Worked problems on a nanobody against a YokE-like PH domain-containing protein

The target's only tryptophan sits four residues from the end of its chain, on a helix that turns into a short closing loop. It offers a binder a broad, greasy, aromatic face, with acidic side chains close by. The target is the YokE-like PH domain-containing protein from Actinomycetospora, and the binder is a nanobody of 113 residues.

Target sequence: MPSMAHPIRHGSTTPDHPRRPHPLSARLPRFDETVQYDVIRDSLMPEEQIDGVYASDSAIALCGITNRRVILLDTAFPGGRAALITAPYSRITTVAYVSTEDDPIFSRTVAIQIGRTFYEVTCRGEQQAAEIHDLITWHLID

Starting binder sequence: DVQLQASGGGSVQAGGSLRLSCVASQNGIESMPMGWYRQVPGSQRERVALIFKDTITYAGSVEGRFTISRDNAKNSIYLQMNNLKPEDSAVYYCRAVKGSNYWGQGTQVTVSS

Computed backbone of the complex, before any changes:
Amino acid sequence: MPSMAHPIRHGSTTPDHPRRPHPLSARLPRFDETVQYDVIRDSLMPEEQIDGVYASDSAIALCGITNRRVILLDTAFPGGRAALITAPYSRITTVAYVSTEDDPIFSRTVAIQIGRTFYEVTCRGEQQAAEIHDLITWHLID
Amino acid sequence: DVQLQASGGGSVQAGGSLRLSCVASQNGIESMPMGWYRQVPGSQRERVALIFKDTITYAGSVEGRFTISRDNAKNSIYLQMNNLKPEDSAVYYCRAVKGSNYWGQGTQVTVSS
């Protein structure tokens, strides 16, 4: 698949792109049921695998977590634009629960620090926030 | 805290098979990333496999030969290792993430040529 750096492919010989170990159908029961899953899928590099895709109620509309990077769809990019942000794990320094009042680990908001910027992902519920936090933590190892 | 206990290591000849098991002390293991790492003395641990809900990811060096699976009722994950090669020799560690990192004690796998 052509994203900026890599296109989506399906195999002509064969099974087109893919070695997609799961179908690319709109049925994504392991993720939020967002129609924006295709945005993440279409931007994957060869042999890149999705660990999770999550819808968000914040300026970040979508958070994709892969075996190589975090992908964020930022709908409040300057100038009224949207941006598809990619961050390899080497550029992520912090993943944190964020709350205004209660114990932060019960929050539905996770902040992801890329460089010096925090991006907030506000999930439908605490379970999805925990999943994002834990998947990113898994990849930040060490 | 999540406690993890790994087992199933041993010695086999190249081409052989082993099955590793990892039992977690907490329920709900489908909702946390879990998987296997391995380490050769003097090297960093390397990821072997990840399982999370319906998603499974393998290191390229083991894809097609190793299979990770999960049994939610037994709070366990497994690694079926087929067609083993000497370079698969390592200490294998089970890992889980739930707010923090949790590691099992390793189980040694030794593959003789």
């Amino acid at each position: 698949m052509p994203s900026m750096a890599h296109p989506i492919r399906h195999g002509s010989t064969t099974p087109d792109h893919p070695r997609r170990p799961h179908p690319l159908s709109a049925r994504l029961p392991r993720f939020d049921e967002t129609v924006q899953y295709d945005v993440i899928r279409d931007s994957l590099m060869p042999e890149e695998q999705i660990d999770g895709v999550y819808a968000s109620d914040s300026a970040i509309a979508l958070c994709g977590i892969t075996n190589r990077r975090v992908i964020l769809l930022d709908t409040a990019f300057p100038g009224g634009r949207a941006a598809l942000i990619t961050a390899p794990y080497s550029r992520i320094t912090t993943v944190a629960y964020v709350s205004t009042e209660d114990d932060p680990i019960f929050s539905r908001t996770v902040a992801i620090q890329i460089g010096r910027t925090f991006y907030e992902v506000t999930c439908r519920g605490e379970q999805q926030a925990a999943e994002i936090h834990d998947l990113i933590t898994w990849h930040l190892i060490d | 805290d999540v406690q993890l206990q790994a087992s199933g290591g041993g010695s086999v000849q190249a081409g052989g098979s082993l099955r590793l098991s990892c039992v977690a002390s907490q329920n709900g293991i489908e909702s946390m990333p879990m998987g296997w790492y391995r380490q050769v003395p003097g090297s960093q641990r390397e990821r072997v496999a990840l399982i999370f809900k319906d998603t499974i990811t393998y290191a390229g060096s083991v894809e097609g030969r190793f299979t990770i699976s999960r049994d939610n009722a037994k709070n366990s994950i497994y690694l079926q290792m087929n067609n083993l090669k000497p370079e698969d020799s390592a200490v294998y560690y089970c890992r889980a993430v739930k707010g923090s990192n949790y590691w099992g004690q390793g189980t040694q796998v030794t593959v003789s040529s």

Residues are numbered sequentially along each chain, so the nanobody's numbers follow no antibody scheme. The tryptophan is target W138. In the starting design, binder P33, Y37, R47, L50, R95 and V97 all pack against it. Around that center, binder K53 forms a salt bridge with target E131, F52 lies on target E131 and L135, and the backbone of G99 hydrogen-bonds to target D134.

Nobody has made or tested any of these binders; the structures are computed, and every effect on binding is a prediction. Each step applies one or more swaps to the incumbent, the best design so far. A variant predicted to be better becomes the new incumbent; otherwise the incumbent stays.

Problem. The first step is S31L/T55F/V97L. S31, in CDR1, only grazes target Q127 and E131. T55, in CDR2, hydrogen-bonds to target R30. V97, in CDR3, packs on target D134, T137 and W138. Do three larger, greasier side chains help?

Solution. The triple swap is predicted to be very harmful, and the incumbent stays. The model finds no dependable placement for the variant, so its new contacts are unknown. Losing the polar group of T55 beside a charged arginine may contribute, but the three swaps cannot be separated.

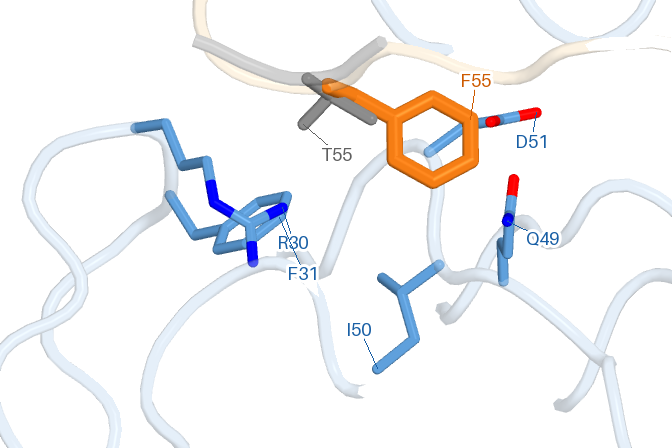
Close-up of T55F laid onto the earlier design's pose, with the old side chain gray, the new one orange and target residues including R30, Q49 and D51 blue. Only one of the repeated predictions is pictured each time, with dashes for its possible hydrogen bonds; only those that persist from model to model count as bonds in the text.

Problem. P33I/T55S/K98R is gentler. P33 in CDR1 packs on target D134, L135 and W138; T55 hydrogen-bonds to target R30; K98 in CDR3 lightly brushes target D134. Each swap keeps the general character of its residue. Is that enough?

Solution. No: this variant is expected to hurt binding badly, and the incumbent is kept. Again no trustworthy pose emerges. Since greasiness, hydroxyl and positive charge are all preserved, simple chemistry does not explain the result, nor does it show which swap is at fault.

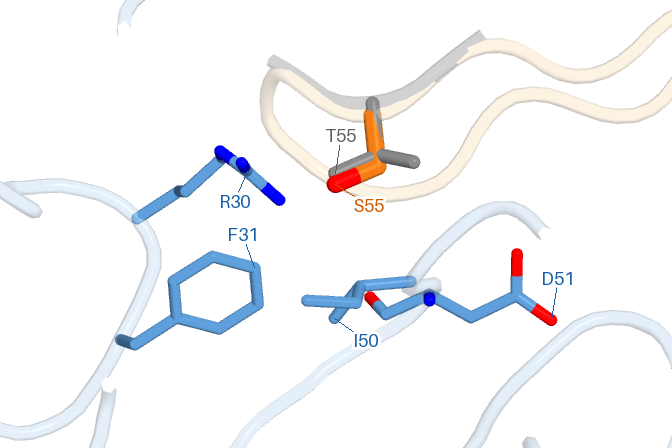
Close-up of T55S laid onto the earlier design's pose, with target R30, F31, I50 and D51.

Problem. K53S is a single swap in CDR2. K53 packs on target R30 and forms a salt bridge with target E131. What happens when a short, neutral serine takes its place?

Solution. The variant is predicted to bind more weakly, and the incumbent holds. The model does not place serine reliably. The likely reason is lost charge: serine cannot form a salt bridge with E131.

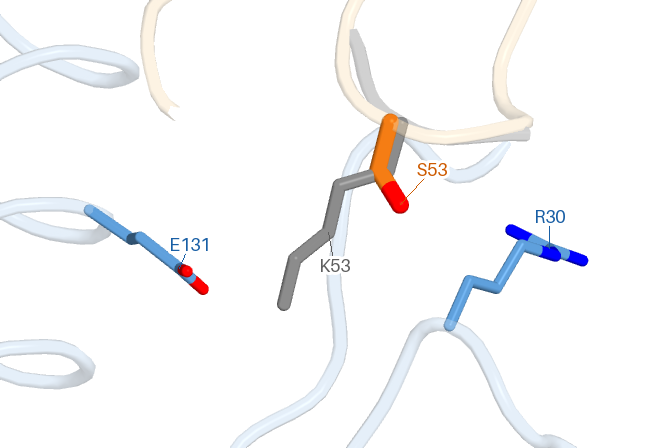
Close-up of K53S laid onto the earlier design's pose, with target R30 and E131.

Problem. R95K exchanges one positive side chain for another in CDR3. R95 hydrogen-bonds to the backbone of target W138 and packs on target W138 and I141. Does the choice between arginine and lysine matter here?

Solution. It matters a great deal: R95K is predicted to bind far more tightly and becomes the new incumbent. The K95 side chain hydrogen-bonds to the backbone of target T137, W138 and L140, while its own backbone bonds to W138, which it still packs against. Nearby, Y37 gains a bond to the backbone of W138, R47 reaches target H139, and the backbone of Y58 bonds to target Q49. Lysine's slimmer charged end probably suits this cluster of backbone groups better.

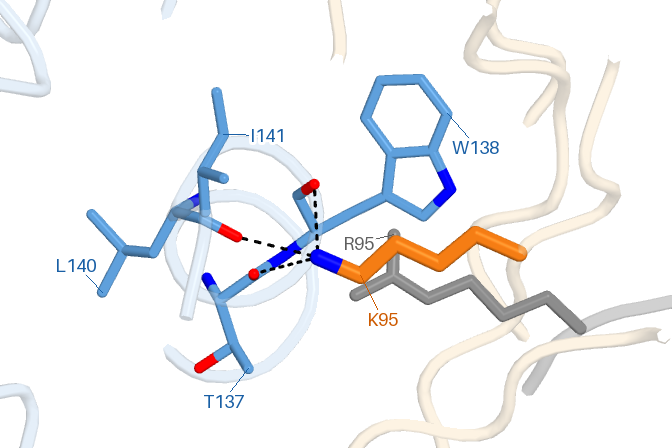
Close-up of R95K with target T137, W138, L140 and I141.

Problem. K53R returns to CDR2, where K53 packs on target R30 and pairs with target E131. Arginine keeps the positive charge. Should it serve equally well?

Solution. It is expected to hurt, and by a large margin, so the incumbent remains. No firm pose is available to show why. Charge alone evidently does not satisfy the model here; arginine's bulkier end may fit less comfortably, though that is only a guess.

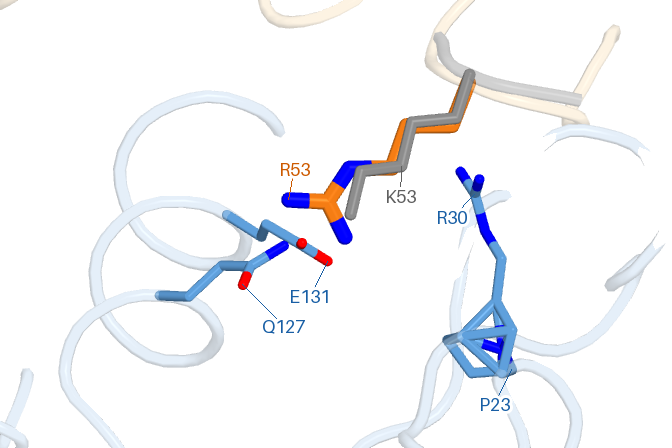
Close-up of K53R laid onto the earlier design's pose, with target P23, R30, Q127 and E131.

Problem. A96R puts a long, charged side chain in CDR3 where there was almost none. A96 makes only slight contact with target W138. Is there room for something bigger?

Solution. Apparently not: the swap is predicted to be very harmful, and the incumbent is unchanged. The new side chain has no reliable position. Its size is the plainest suspect, since a small residue so near the tryptophan may leave little space to fill.

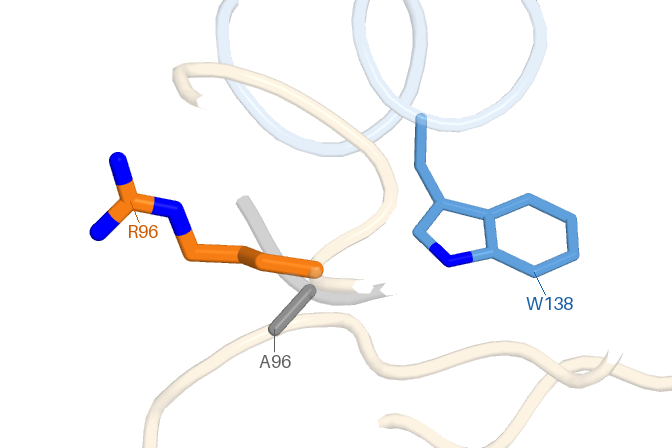
Close-up of A96R laid onto the earlier design's pose, with target W138.

Problem. K95M/N101Y changes two CDR3 positions. K95 bonds to the backbone of target T137, W138 and L140 and packs on W138; N101 just touches target T137. Can greasy and aromatic surface replace lysine's polar contacts?

Solution. The pair is predicted to bind far more weakly, leaving the incumbent in place. Neither new residue is confidently positioned. Methionine cannot make lysine's side-chain hydrogen bonds, a probable cost, but N101Y may share the blame.

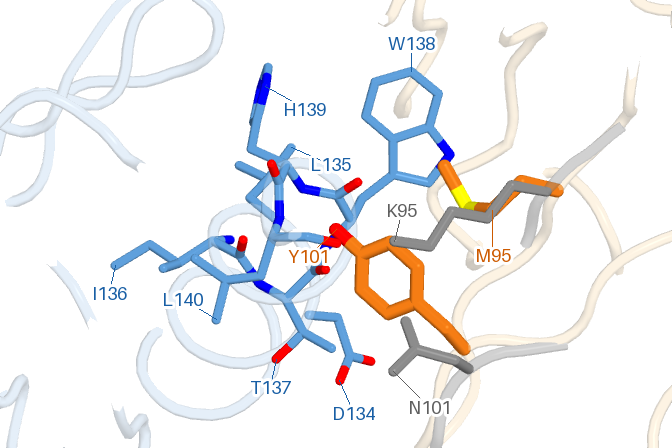
Close-up of K95M and N101Y laid onto the earlier design's pose, with target residues including D134, T137, W138 and L140.

Problem. F52W/V97L enlarges two greasy residues. F52, in CDR2, packs on target E131 and L135; V97, in CDR3, packs on target D134, T137 and W138. Does more hydrophobic surface mean a better fit?

Solution. Here it is expected to hurt badly, and the incumbent survives. The model gives no settled picture of the contacts. Both swaps add bulk to residues already packed against the target, so crowding is a reasonable inference, but neither is tested alone.

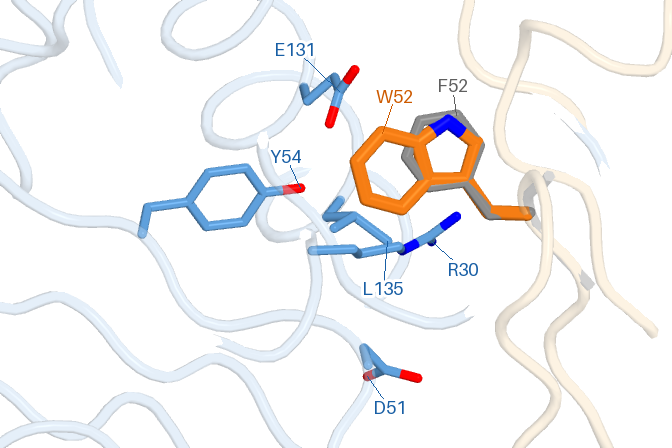
Close-up of F52W laid onto the earlier design's pose, with target R30, D51, Y54, E131 and L135.

Problem. K53R/T55S changes two CDR2 neighbors. K53 packs on target R30 and salt-bridges to target E131; in this incumbent, T55 packs on target D51. Can a serine next door make arginine acceptable?

Solution. The combination is predicted to be very harmful, so the incumbent stays. Yet this time the contacts are visible: R53 packs on E131 and keeps the salt bridge, while the S55 side chain bonds to the backbone of D51 and packs on it. The whole pose shifts. These local contacts look sound and do not explain the loss.

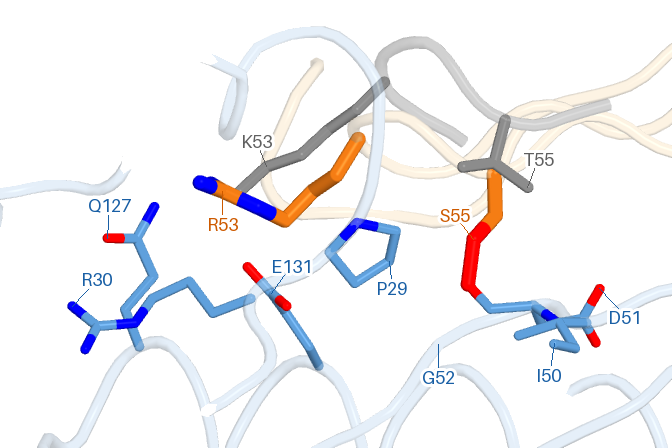
Close-up of K53R and T55S with target residues including R30, I50, D51 and E131.

Problem. L50F/T55S/G99R spans two loops. L50 in CDR2 packs on target W138, T55 packs on target D51, and the backbone of G99 in CDR3 bonds to target D134. What does the trio do?

Solution. It is predicted to be helpful, a plain gain, and becomes the incumbent. F50 now covers target D51, L135 and W138; S55 bonds to D51 and to the backbone of target I50; R99 keeps the backbone bond to D134. The pose shifts, and some contacts made by Y37, R47 and T57 disappear, though T57 gains target N67. Phenylalanine's larger aromatic surface probably suits the greasy patch, but the gain belongs to the trio.

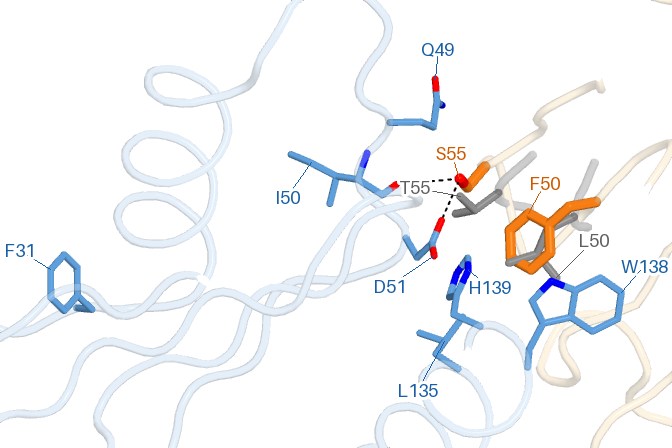
Close-up of L50F and T55S with target residues including I50, D51, L135 and W138.

Problem. S55N/N101P follows. S55 bonds to target D51 and to the backbone of I50, while N101 merely skims target T137. Will asparagine in CDR2 and proline in CDR3 improve matters?

Solution. Yes, this pair is predicted to bind more tightly, again a plain gain, and it is the new incumbent. The N55 side chain bonds to the backbone of D51 and packs on it; P101 packs on target I141. K95 also bonds to the backbone of I141, and W103 meets target D142, while T57 stops packing on Q49. Proline's greasy surface probably suits I141, but the two swaps' shares are unknown.

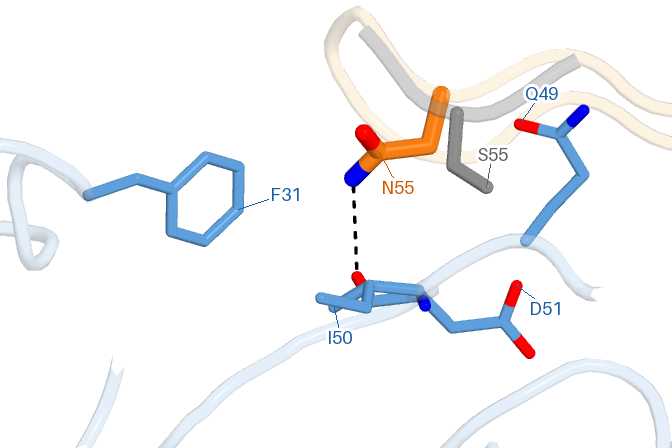
Close-up of S55N with target F31, Q49, I50 and D51.

Problem. P33M/F50I/R99W makes three hydrophobic choices. P33 packs on target D134, L135 and W138; F50 on target D51, L135 and W138; R99 packs on target I105, with its backbone bonded to D134. Is greasiness in general what the site wants?

Solution. The variant is expected to hurt severely, and the incumbent stands. Its pose is too uncertain to read. Isoleucine lacks the aromatic ring of F50, which may matter beside tryptophan, but the swaps are not separated.

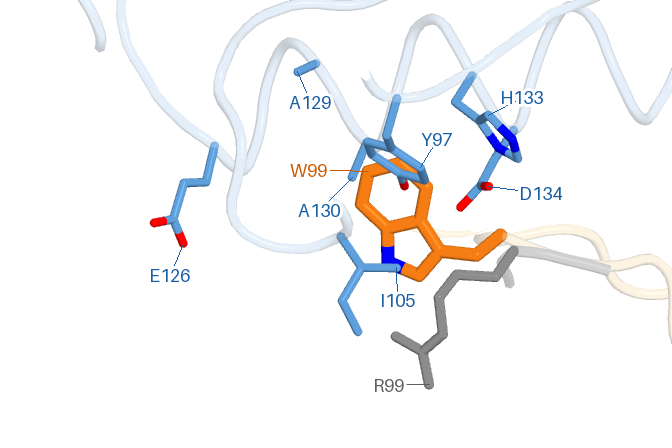
Close-up of R99W laid onto the earlier design's pose, with target residues including Y97, I105, H133 and D134.

Problem. S31A/G35N/F50H mixes small and polar changes. S31 now hydrogen-bonds to target Q127, G35 sits at the edge of target W138, and F50 packs on target D51, L135 and W138. Histidine retains a ring; is that sufficient?

Solution. The trio is predicted to be very harmful, and nothing is carried forward. The new contacts cannot be trusted. Alanine cannot form S31's side-chain bond, and histidine is more polar than phenylalanine; either could contribute, as could G35N.

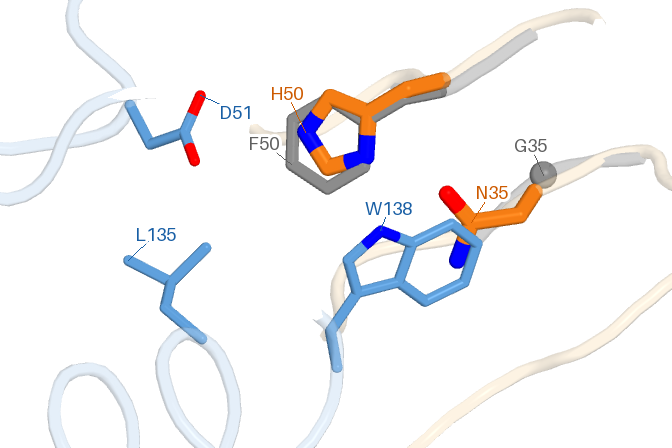
Close-up of G35N and F50H laid onto the earlier design's pose, with target D51, L135 and W138.

Problem. K53G/K95R/R99G includes two reversals. K53 pairs with target E131; K95 bonds to the backbone of target W138 and I141 and packs on W138; R99 packs on target I105 and bonds through its backbone to D134. What is lost?

Solution. This variant is predicted to bind far more weakly, so the incumbent remains. G53 has no steady partner on the target. R95 shows the same contacts as K95, and G99 keeps only the backbone bond. Elsewhere, R47 loses target H139, F50 loses L135 and W103 loses D142, against small gains by F52, I56 and P101. The missing charge at 53 is a likely cost, but not provably the main one.

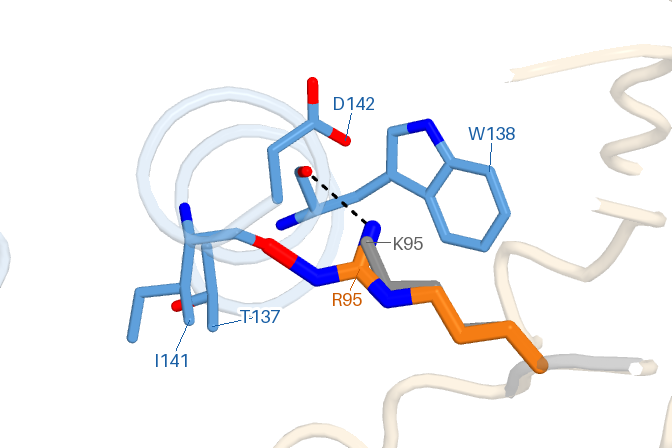
Close-up of K95R, with the old binder laid onto the new pose, and target T137, W138, I141 and D142.

Problem. F50K/F52L/P101S strips out aromatic and greasy surface. F50 packs on target D51, L135 and W138; F52 on target E131 and L135; P101 on target I141. Could lysine gain from the acidic residues nearby?

Solution. The model says no: the swaps are expected to hurt badly, and the incumbent is retained. No dependable pose shows where lysine goes. Losing hydrophobic surface against L135, W138 and I141 is the likely reason, shared among the three in unknown proportions.

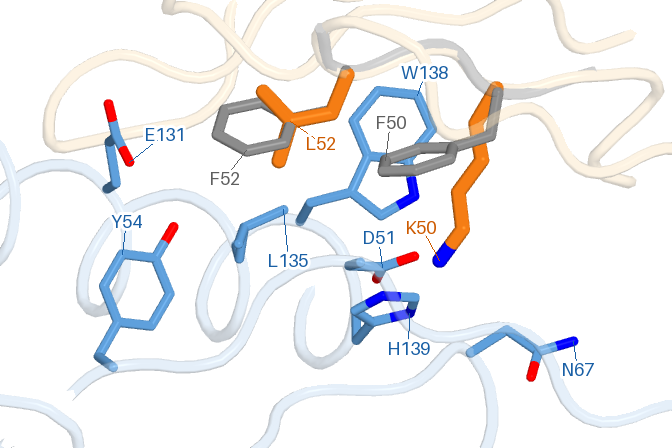
Close-up of F50K and F52L laid onto the earlier design's pose, with target residues including D51, E131, L135 and W138.

Problem. V97N/K98R tests polarity in CDR3. V97 packs on target D134, T137 and W138; K98 has only faint contact with target D134. Would extra hydrogen bonds repay the loss of valine?

Solution. The bonds appear, yet the pair is predicted to be very harmful, and the incumbent stays. N97 bonds to target T137 and to the backbone of D134 and still packs on W138, while R98 touches D134 as lightly as before. Polar asparagine may simply suit this greasy contact less than valine, though K98R is not ruled out.

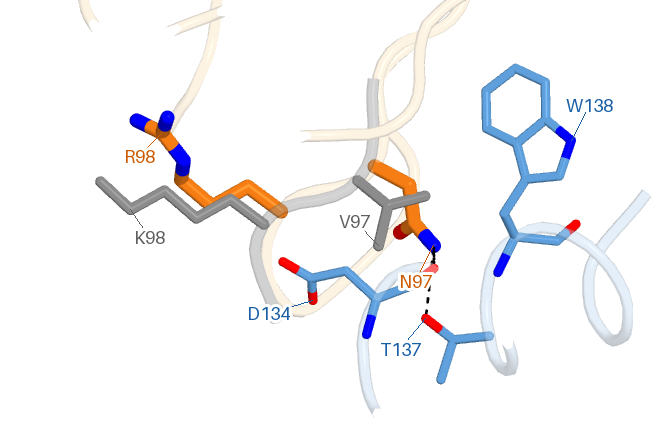
Close-up of V97N and K98R with target D134, T137 and W138.

Problem. P33K stands alone. P33 packs on target D134, L135 and W138. Lysine could be drawn to the acidic D134; does that outweigh proline's compact, greasy shape?

Solution. It is not predicted to: P33K is expected to bind far more weakly, and the incumbent is kept. Lysine's position is unresolved. A long charged chain is probably a poor substitute for a compact hydrophobic one beside L135 and W138.

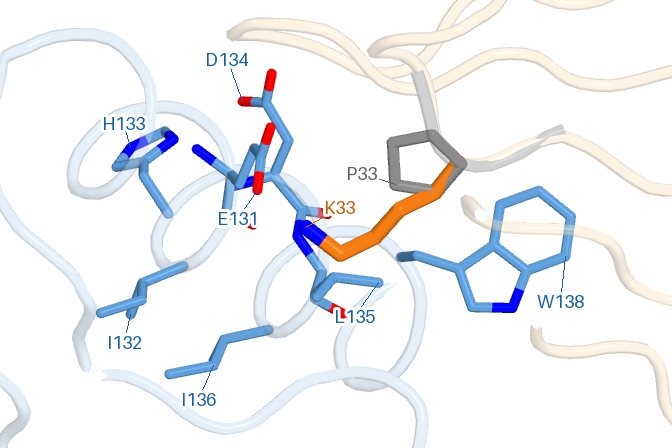
Close-up of P33K laid onto the earlier design's pose, with target residues including E131, D134, L135 and W138.

The best design overall is therefore the one set by S55N/N101P. Relative to the start it carries L50F, T55N, R95K, G99R and N101P, and it is predicted to bind far more tightly.

Final binder sequence: DVQLQASGGGSVQAGGSLRLSCVASQNGIESMPMGWYRQVPGSQRERVAFIFKDNITYAGSVEGRFTISRDNAKNSIYLQMNNLKPEDSAVYYCKAVKRSPYWGQGTQVTVSS

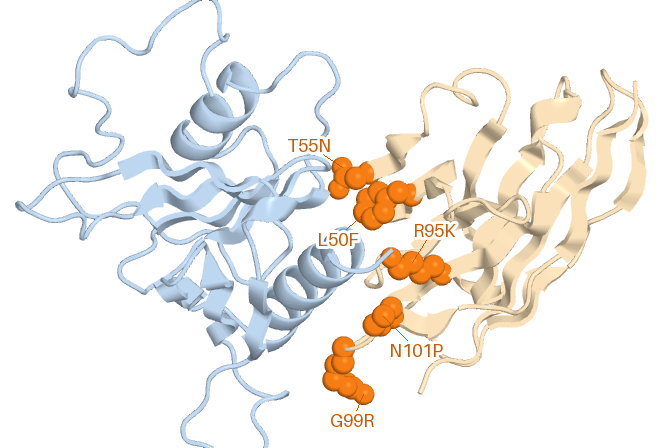
The whole final complex, with the target pale blue, the binder pale orange and the side chains that differ from the start shown as orange spheres.

What does this target want from a binder? The predictions favor a hydrophobic cradle around target W138 and L135. Binder P33 should stay compact and greasy: lysine fails there alone, and isoleucine and methionine fail in company. Position 50 favors phenylalanine, while isoleucine, histidine and lysine all appear in losing combinations. F52 and V97 are best left alone, since every variant containing a change at either one loses, though never as a single swap.

Charge must be placed precisely. Lysine at 95, facing the backbone around W138, has the clearest support, because R95K was tested alone. Lysine at 53, facing target E131, is also favored: serine and arginine both lose as single swaps, so a positive charge by itself is not enough.

At the edges the evidence is softer. A small polar residue at 55, beside target D51, features in both combined gains, with asparagine in the final design, but serine there also appears in losing sets. Proline at 101 against target I141 and arginine at 99 near I105 arrive only in combinations. At 96 the predictions favor keeping alanine and avoiding a bulky arginine. The broader caution is that additional hydrogen bonds or greasy surface do not guarantee a better prediction.